# Designing a minibinder against a bacterial glyoxalase

The target is a bacterial glyoxalase, possibly one domain of it, and the binder is a helical minibinder of 85 residues.

Target sequence: MKKKFDKIDHIAIQVKNVKDSLNWYLKNFKCEEIYSDDTWAFLRFNNTKLALVTNIQHPPHFAILDKKINSNQKNVVKHRDNSISKYISDLDGNFIELIKYED

Starting design: QTEGNLVRDLIIAIAEKEGLPFWEYWMAVQLNDEAFDVFAEMGKLYAAGDKKKILEYMKSPEAKKVRKNPEFQEVFDAAEEFAKQ

Predicted structure:
């Protein structure tokens, strides 16, 4: 049965220090590190993922899986994992990442 | 490489060199069609290694129009200083 609602892929919050915040989340919640470096980290929870980002790399945002985006669209960025995404803003200036993974 | 990557890479380079907040200018540029087109062209020139052509392009009518918008004046000034180096 096909899902009829959009899927939130992840939520991103800004942190001052990635390593310190990553350790804090791993200590305080049942979650799993997917990825980390000096500028961001990615944590798996049961129903979604949480990105810990510095203000240098990304704004705070949430991401929605969007199968319709493609590399020909204006503003699309390709990432190291070969996913593509672009940002939009809502009526209040909150940022939303539209993201599609390869394969 | 997408135009979005070219814009992002250019603004990262400017922000690192000139001490600007990267993500605020990156979001502002990509959410304004006229600004995006101008920075995509400069990003192509930057990727080609031709900072002199960036300075020439900044004199174009479309680039000057975007530069007059107060939202983009600071990042344009920084781009100019970056391109002179």
């Amino acid at each position: 049965m096909k899902k009829k609602f959009d899927k939130i892929d992840h939520i991103a919050i800004q942190v001052k220090n990635v390593k310190d915040s990553l350790n804090w989340y791993l200590k305080n919640f049942k979650c799993e590190e997917i990825y980390s470096d000096d500028t961001w980290a990615f944590l798996r929870f049961n129903n979604t993922k949480l990105a810990l980002v510095t203000n240098i790399q990304h704004p705070p945002h949430f991401a929605i899986l969007d199968k319709k985006i493609n590399s020909n669209q204006k503003n699309v960025v390709k990432h190291r994992d070969n996913s593509i995404s672009k940002y939009i803003s809502d009526l209040d200036g909150n940022f939303i990442e539209l993201i599609k993974y390869e394969d | 490489q997408t135009e979005g990557n070219l814009v992002r890479d250019l603004i990262i380079a400017i922000a690192e060199k000139e001490g600007l907040p990267f993500w605020e200018y990156w979001m502002a540029v990509q959410l304004n069609d006229e600004a995006f087109d101008v920075f995509a062209e400069m990003g192509k020139l930057y990727a080609a290694g031709d900072k002199k052509k960036i300075l020439e392009y900044m004199k174009s009518p479309e680039a000057k129009k975007v530069r007059k918008n107060p939202e983009f004046q600071e990042v344009f000034d920084a781009a100019e200083e970056f391109a002179k180096q």

The binder's second helix lies across the target's loops and strands. Its F22, W23, W26 and M27 meet a surface formed by target Q57, H58, P59, Y87 and F95, and the following loop rests L31 on target I88. From the first helix, N5 reaches target V77 and K78. From the third, F36 leans on target K74 and N75, while D37 forms a salt bridge with that lysine.

All structures and binding effects here are computed from modelled interfaces, not measured. Every substitution is in the binder, and each design is compared with the running best, initially the starting design.

## 1. What does G4->S + R8->E do?

Result: Predicted binding is much weaker. Both original residues sit in the first helix and only graze the strand around target V77. The variant cannot be placed reliably, so the contacts do not show whether the added side chain or the charge reversal is responsible.

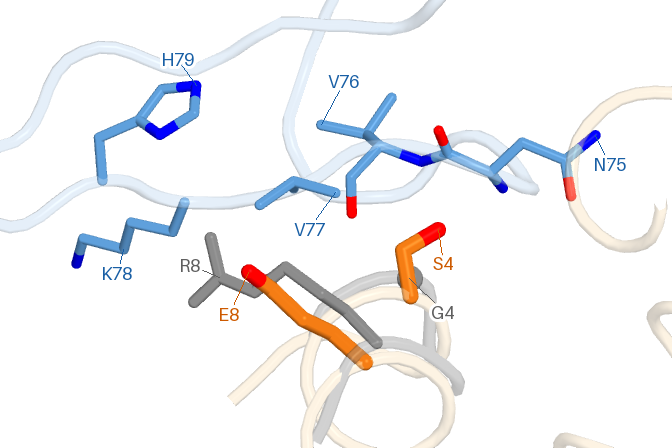
G4->S + R8->E near target N75 to H79, with old side chains in gray, new ones in orange and target residues in blue. Here and below, any dashes link polar atoms that lie close in one sampled model; the text follows the consensus of the predictions, so the two can differ.

## 2. How does R8->K fare?

Result: Predicted binding is essentially unchanged. Arginine brushes target V77 and H79, and lysine brushes only V77. One long, positive side chain seems able to stand in for another here, but the running best keeps R8.

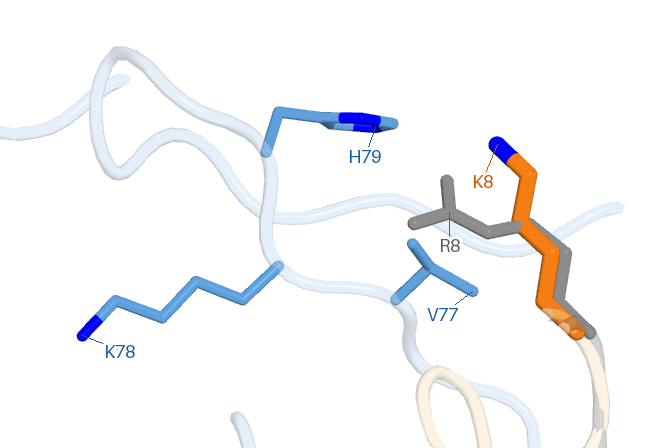
R8->K beside target V77, K78 and H79.

## 3. What happens with R8->Y?

Result: The model gives weaker binding. Tyrosine gives up arginine's light touch on target V77 and H79 and finds no lasting partner. Its rigid, uncharged ring may suit this edge less well than a flexible, positive chain.

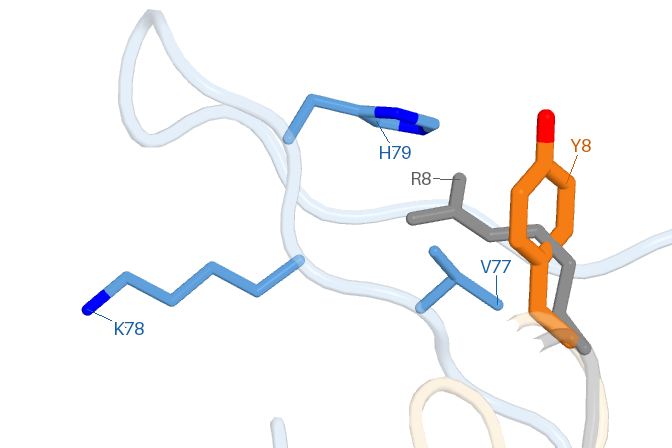
R8->Y near target V77, K78 and H79.

## 4. What follows from R8->Q + D37->E?

Result: Predicted binding weakens. Glutamine settles against target V77, and the longer acid in the third helix lies along target K74 while keeping the salt bridge. Elsewhere, binder W23 gains target Q57 and Y87 but loses F95 and its hydrogen bond to N55. That shift may outweigh the closer local contacts.

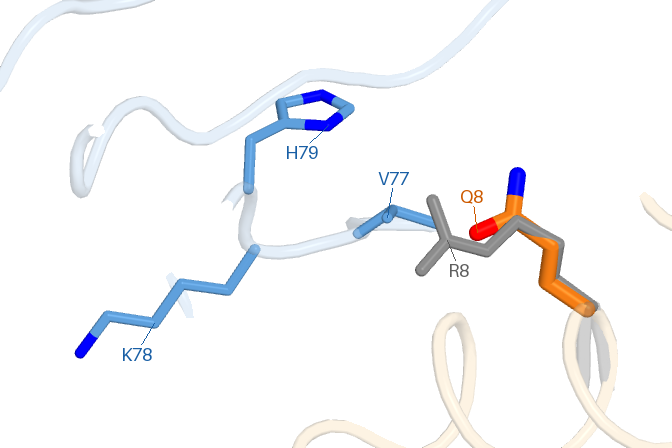
R8->Q beside target V77, K78 and H79.

## 5. What is the effect of F22->Q?

Result: Predicted binding is stronger, and this design becomes the running best. In the second helix, phenylalanine lies against target Q57, whereas glutamine meets I56. Neighbouring binder W23 gains contact with target Q57 and P60, plus a backbone-to-backbone hydrogen bond with I56. The slimmer, polar side chain may let the tryptophan settle further into this loop.

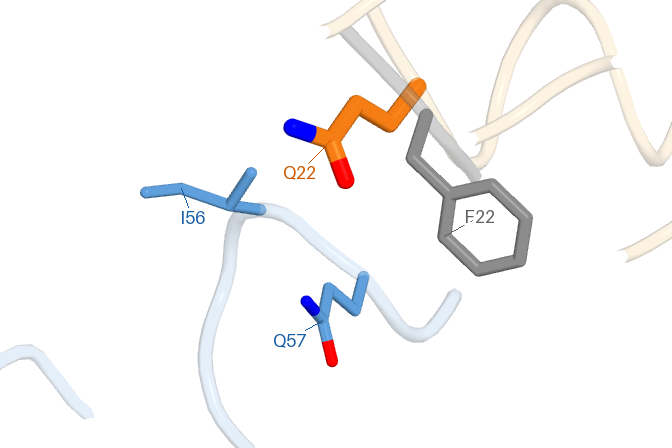
F22->Q beside target I56 and Q57.

## 6. How does N5->W + W26->Y compare?

Result: Binding is predicted to be far weaker, and the model finds no dependable placement. Tryptophan lacks the amide with which N5 can hydrogen-bond to the backbone of target K78, while tyrosine offers target Y87 a smaller ring than W26 does. Either change could be costly.

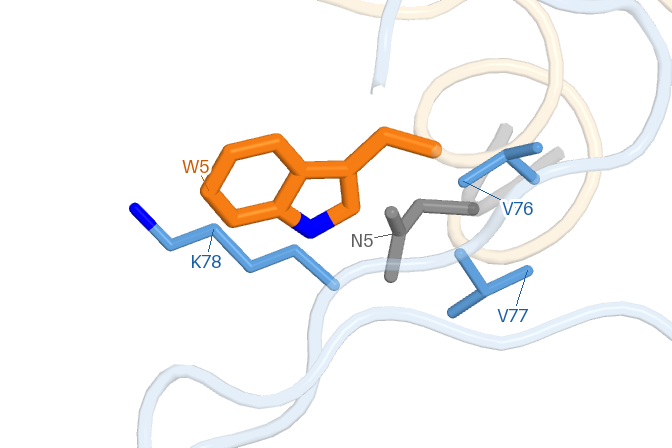
N5->W beside target V76, V77 and K78.

## 7. What does R8->F + Q22->E change?

Result: Predicted binding falls sharply. The pair removes a positive charge near target V77 and puts a negative one where Q22 meets the hydrophobic target I56. With no trustworthy model of the complex, the cause remains open.

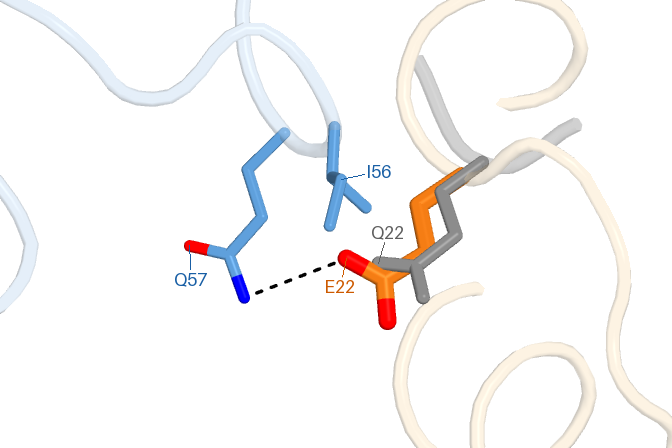
Q22->E near target I56 and Q57.

## 8. What happens with Q22->K + L31->F?

Result: Weaker binding is predicted. Lysine still meets target I56, and phenylalanine extends the loop's contact from target I88 to Y87, S89 and F95. However, the running best's hydrogen bond from binder Q30 to the backbone of target Y87 disappears. The ring may crowd this strand, although the new charge could also be responsible.

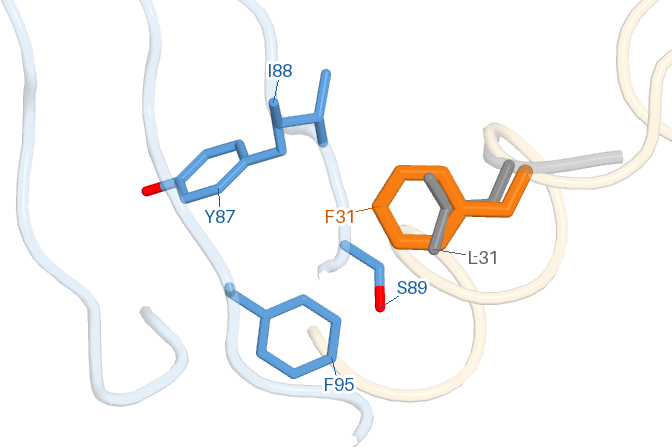
L31->F beside target Y87, I88, S89 and F95.

## 9. How does G4->N + F36->L fare?

Result: The pair weakens predicted binding. In the running best, G4 shares a backbone hydrogen bond with target K74; asparagine instead bonds to the backbone of N75 and touches V77. Leucine keeps F36's partners, target K74 and N75. Binder W23 loses target P60 and binder Q30 loses its bond to Y87, which may offset new contacts elsewhere.

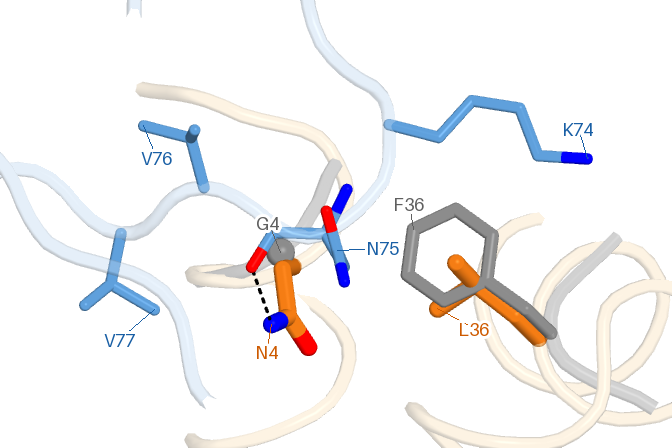
G4->N + F36->L beside target K74 to V77.

## 10. What follows from E3->D + Q22->L?

Result: Predicted binding is weaker. Either acid at binder position 3 only skims target K74. Leucine shifts from target I56 to Q57, the partner of the original phenylalanine, and binder W23 loses Q57. This suggests that a hydrophobic residue at 22 competes with the tryptophan, though the substitution is not tested alone.

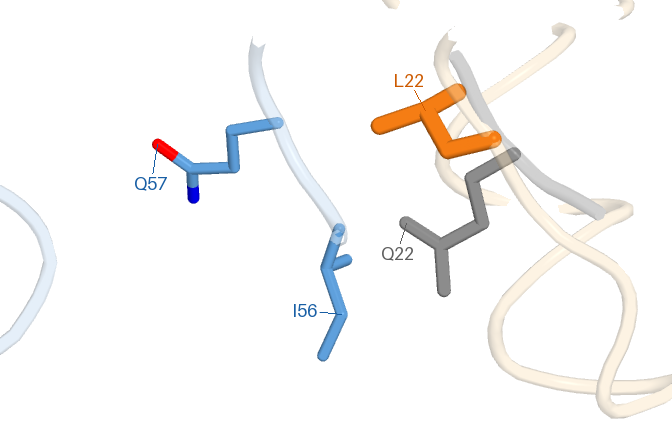
Q22->L beside target I56 and Q57.

## 11. What is the effect of E3->R + W23->F?

Result: Computed binding is much weaker. Arginine remains at the fringe of target K74, now with a like charge. Phenylalanine keeps target H58, P59 and F95 but loses I56, Q57, P60 and the hydrogen bonds to N55 and I56. Its smaller ring, lacking tryptophan's NH donor, is the likelier cause.

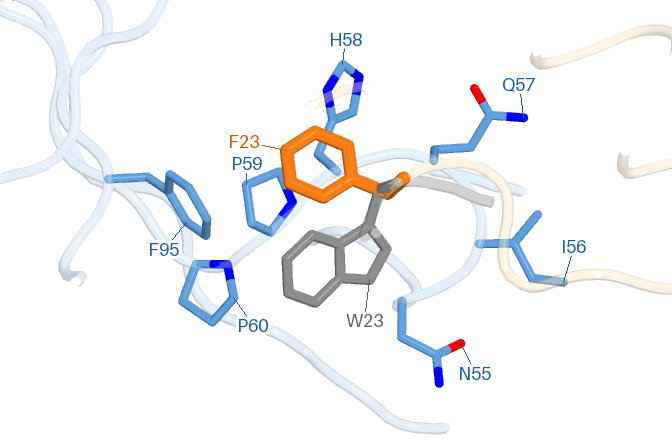
W23->F beside target N55 to P60 and F95.

## 12. How does W26->F + Q30->F compare?

Result: Predicted binding drops steeply. F26 keeps target Y87, and both new rings reach target V77. Position 30 trades its bond to the backbone of Y87 for one from its own backbone to target N75. Binder G4 and W23 lose target K74 and P60 respectively, so the rings may pull the binder out of its former seat.

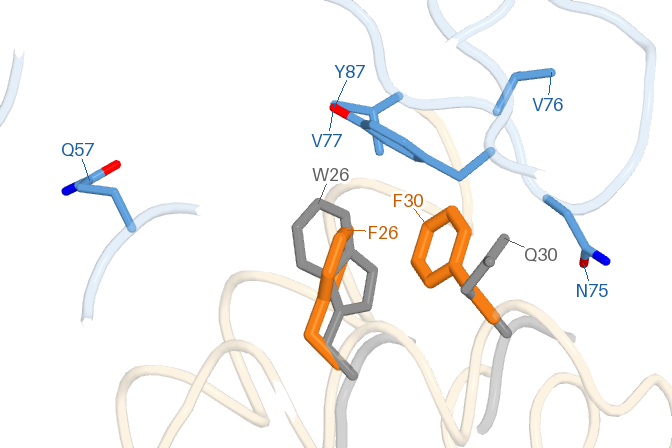
W26->F + Q30->F near target Q57, N75, V77 and Y87.

## 13. What does M27->F + L31->Q do?

Result: The prediction is much weaker binding, with no reliable arrangement of the chains. Flexible M27 fits among target P59, Y87 and F95, while L31 covers target I88. A rigid ring might fit the first site poorly, and a polar amide might be unsuited to the second.

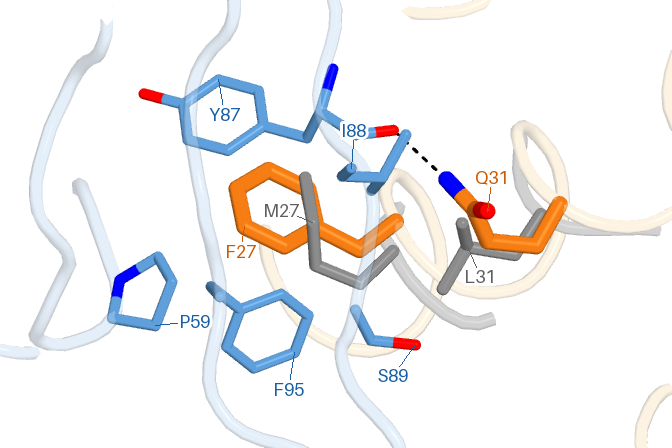
M27->F + L31->Q near target P59, Y87, I88 and F95.

## 14. What happens with W23->Q?

Result: This substitution alone makes predicted binding far weaker, and the binder's position becomes uncertain. Tryptophan spans the target loop from N55 to P60 and reaches F95. Glutamine can donate a hydrogen bond but has no broad aromatic face, which suggests that the ring is central to this interface.

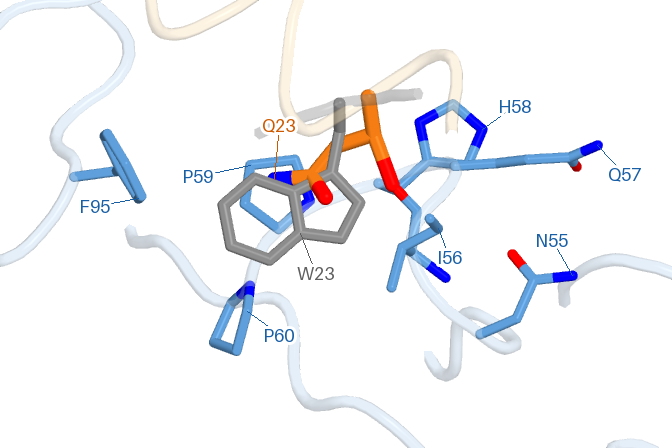
W23->Q near target N55 to P60 and F95.

## 15. How does F36->Y fare?

Result: Predicted binding stays about level, and F36 is retained. Tyrosine keeps the contacts with target K74 and N75 and adds a hydrogen bond to the backbone of N75. Binder G4 loses its bond to target K74, so gain and loss may cancel.

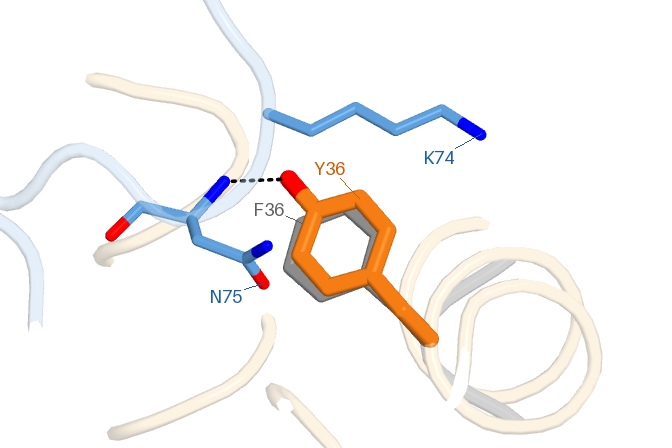
F36->Y beside target K74 and N75.

## 16. What follows from W23->F + Q30->K?

Result: Much weaker binding is predicted, and the model cannot settle on a complex. Phenylalanine again shrinks the ring facing the target loop around P59, while lysine replaces the glutamine bonded to target Y87. The loss fits the earlier changes to W23, but lysine may contribute.

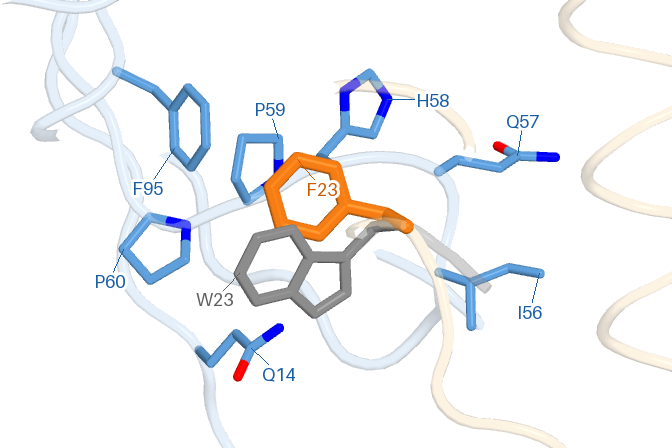
W23->F near target I56 to P60 and F95.

## 17. What is the effect of E3->A + Q30->E?

Result: Predicted binding strengthens, making this the running best. Alanine, like the glutamate before it, hardly reaches target K74. Position 30 exchanges its bond to target Y87 for one from its own backbone to target N75. Binder W26 gains target P59 and binder L31 gains F95, suggesting a snugger hydrophobic fit. Neither substitution can be credited separately.

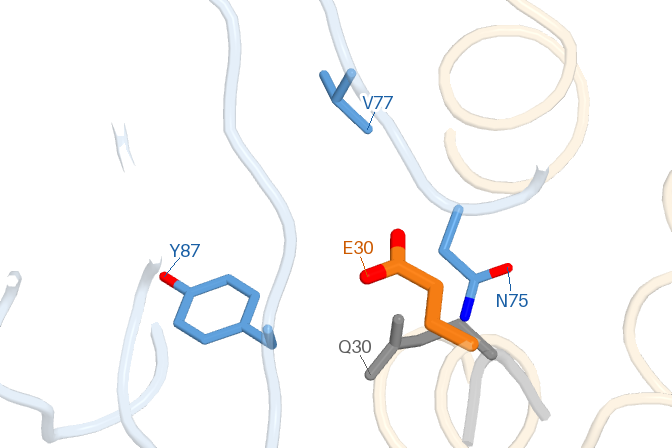
Q30->E near target N75, V77 and Y87.

## 18. How does N5->L + W26->V compare?

Result: Predicted binding is far weaker, and no convincing placement emerges. Leucine's side chain cannot hydrogen-bond to target K78, and valine is probably too short to span target P59 and Y87 as W26 does. The two effects cannot be separated.

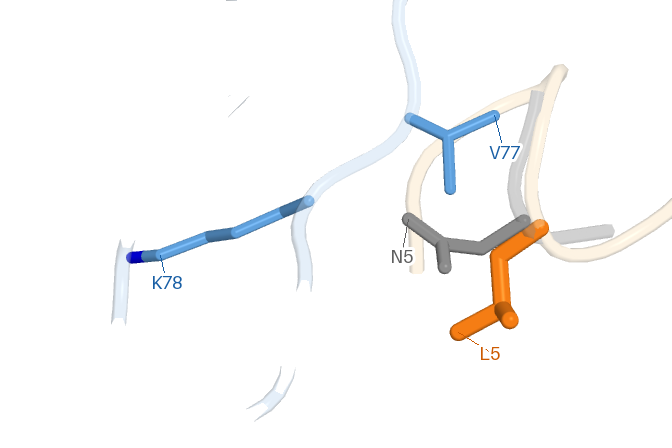
N5->L beside target V77 and K78.

## 19. What does E30->Y do?

Result: Binding is much weaker in the prediction. Tyrosine keeps the backbone hydrogen bond to target N75 and adds contact with target V77, so the contacts alone do not explain the loss. Ring bulk may be unwelcome here, as design 12 also hints, or the lost charge may matter.

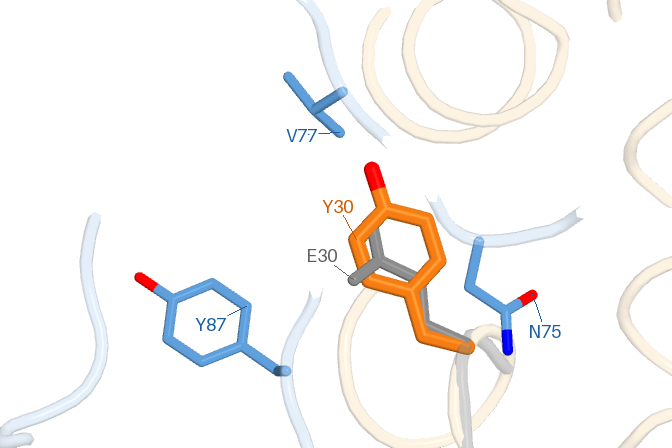
E30->Y near target N75, V77 and Y87.

## What does this target want from a binder?

The overall best is design 17, carrying E3->A + F22->Q + Q30->E. Its interface is confidently modelled, and its predicted binding is much stronger than that of the starting design.

Final design: QTAGNLVRDLIIAIAEKEGLPQWEYWMAVELNDEAFDVFAEMGKLYAAGDKKKILEYMKSPEAKKVRKNPEFQEVFDAAEEFAKQ

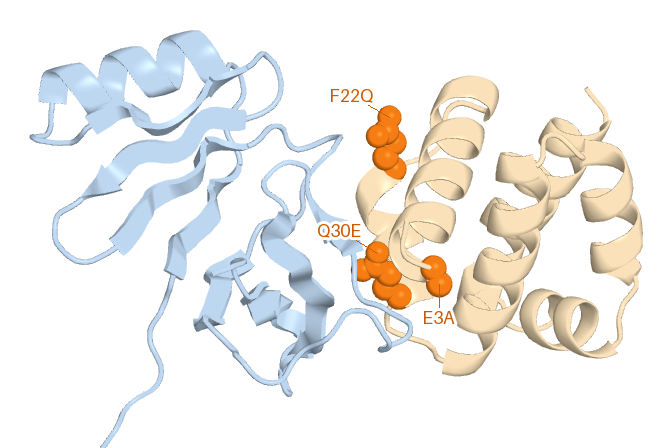
The final complex, with the target in pale blue, the binder in pale orange and side chains changed from the start as orange spheres.

The predictions favor tryptophan at binder position 23, covering the target loop from N55 to P60 and reaching F95. Beside it they favor neutral, polar Q22 against target I56. Binder W26, M27 and L31 supply hydrophobic cover for target P59, Y87, I88 and F95, while binder N5 hydrogen-bonds to the backbone of target K78. These last four are changed only in pairs, so their individual importance is less certain.

Around target K74, N75 and V77, the predictions favor glutamate at binder position 30 together with alanine at 3, and accept arginine or lysine at 8 and phenylalanine or tyrosine at 36. Binder D37 keeps the salt bridge to target K74.

They argue against shrinking W23 and against aromatic rings at binder positions 8 and 30. Extra local contacts often accompany weaker predicted binding, so a substitution is best judged by how the whole second helix sits.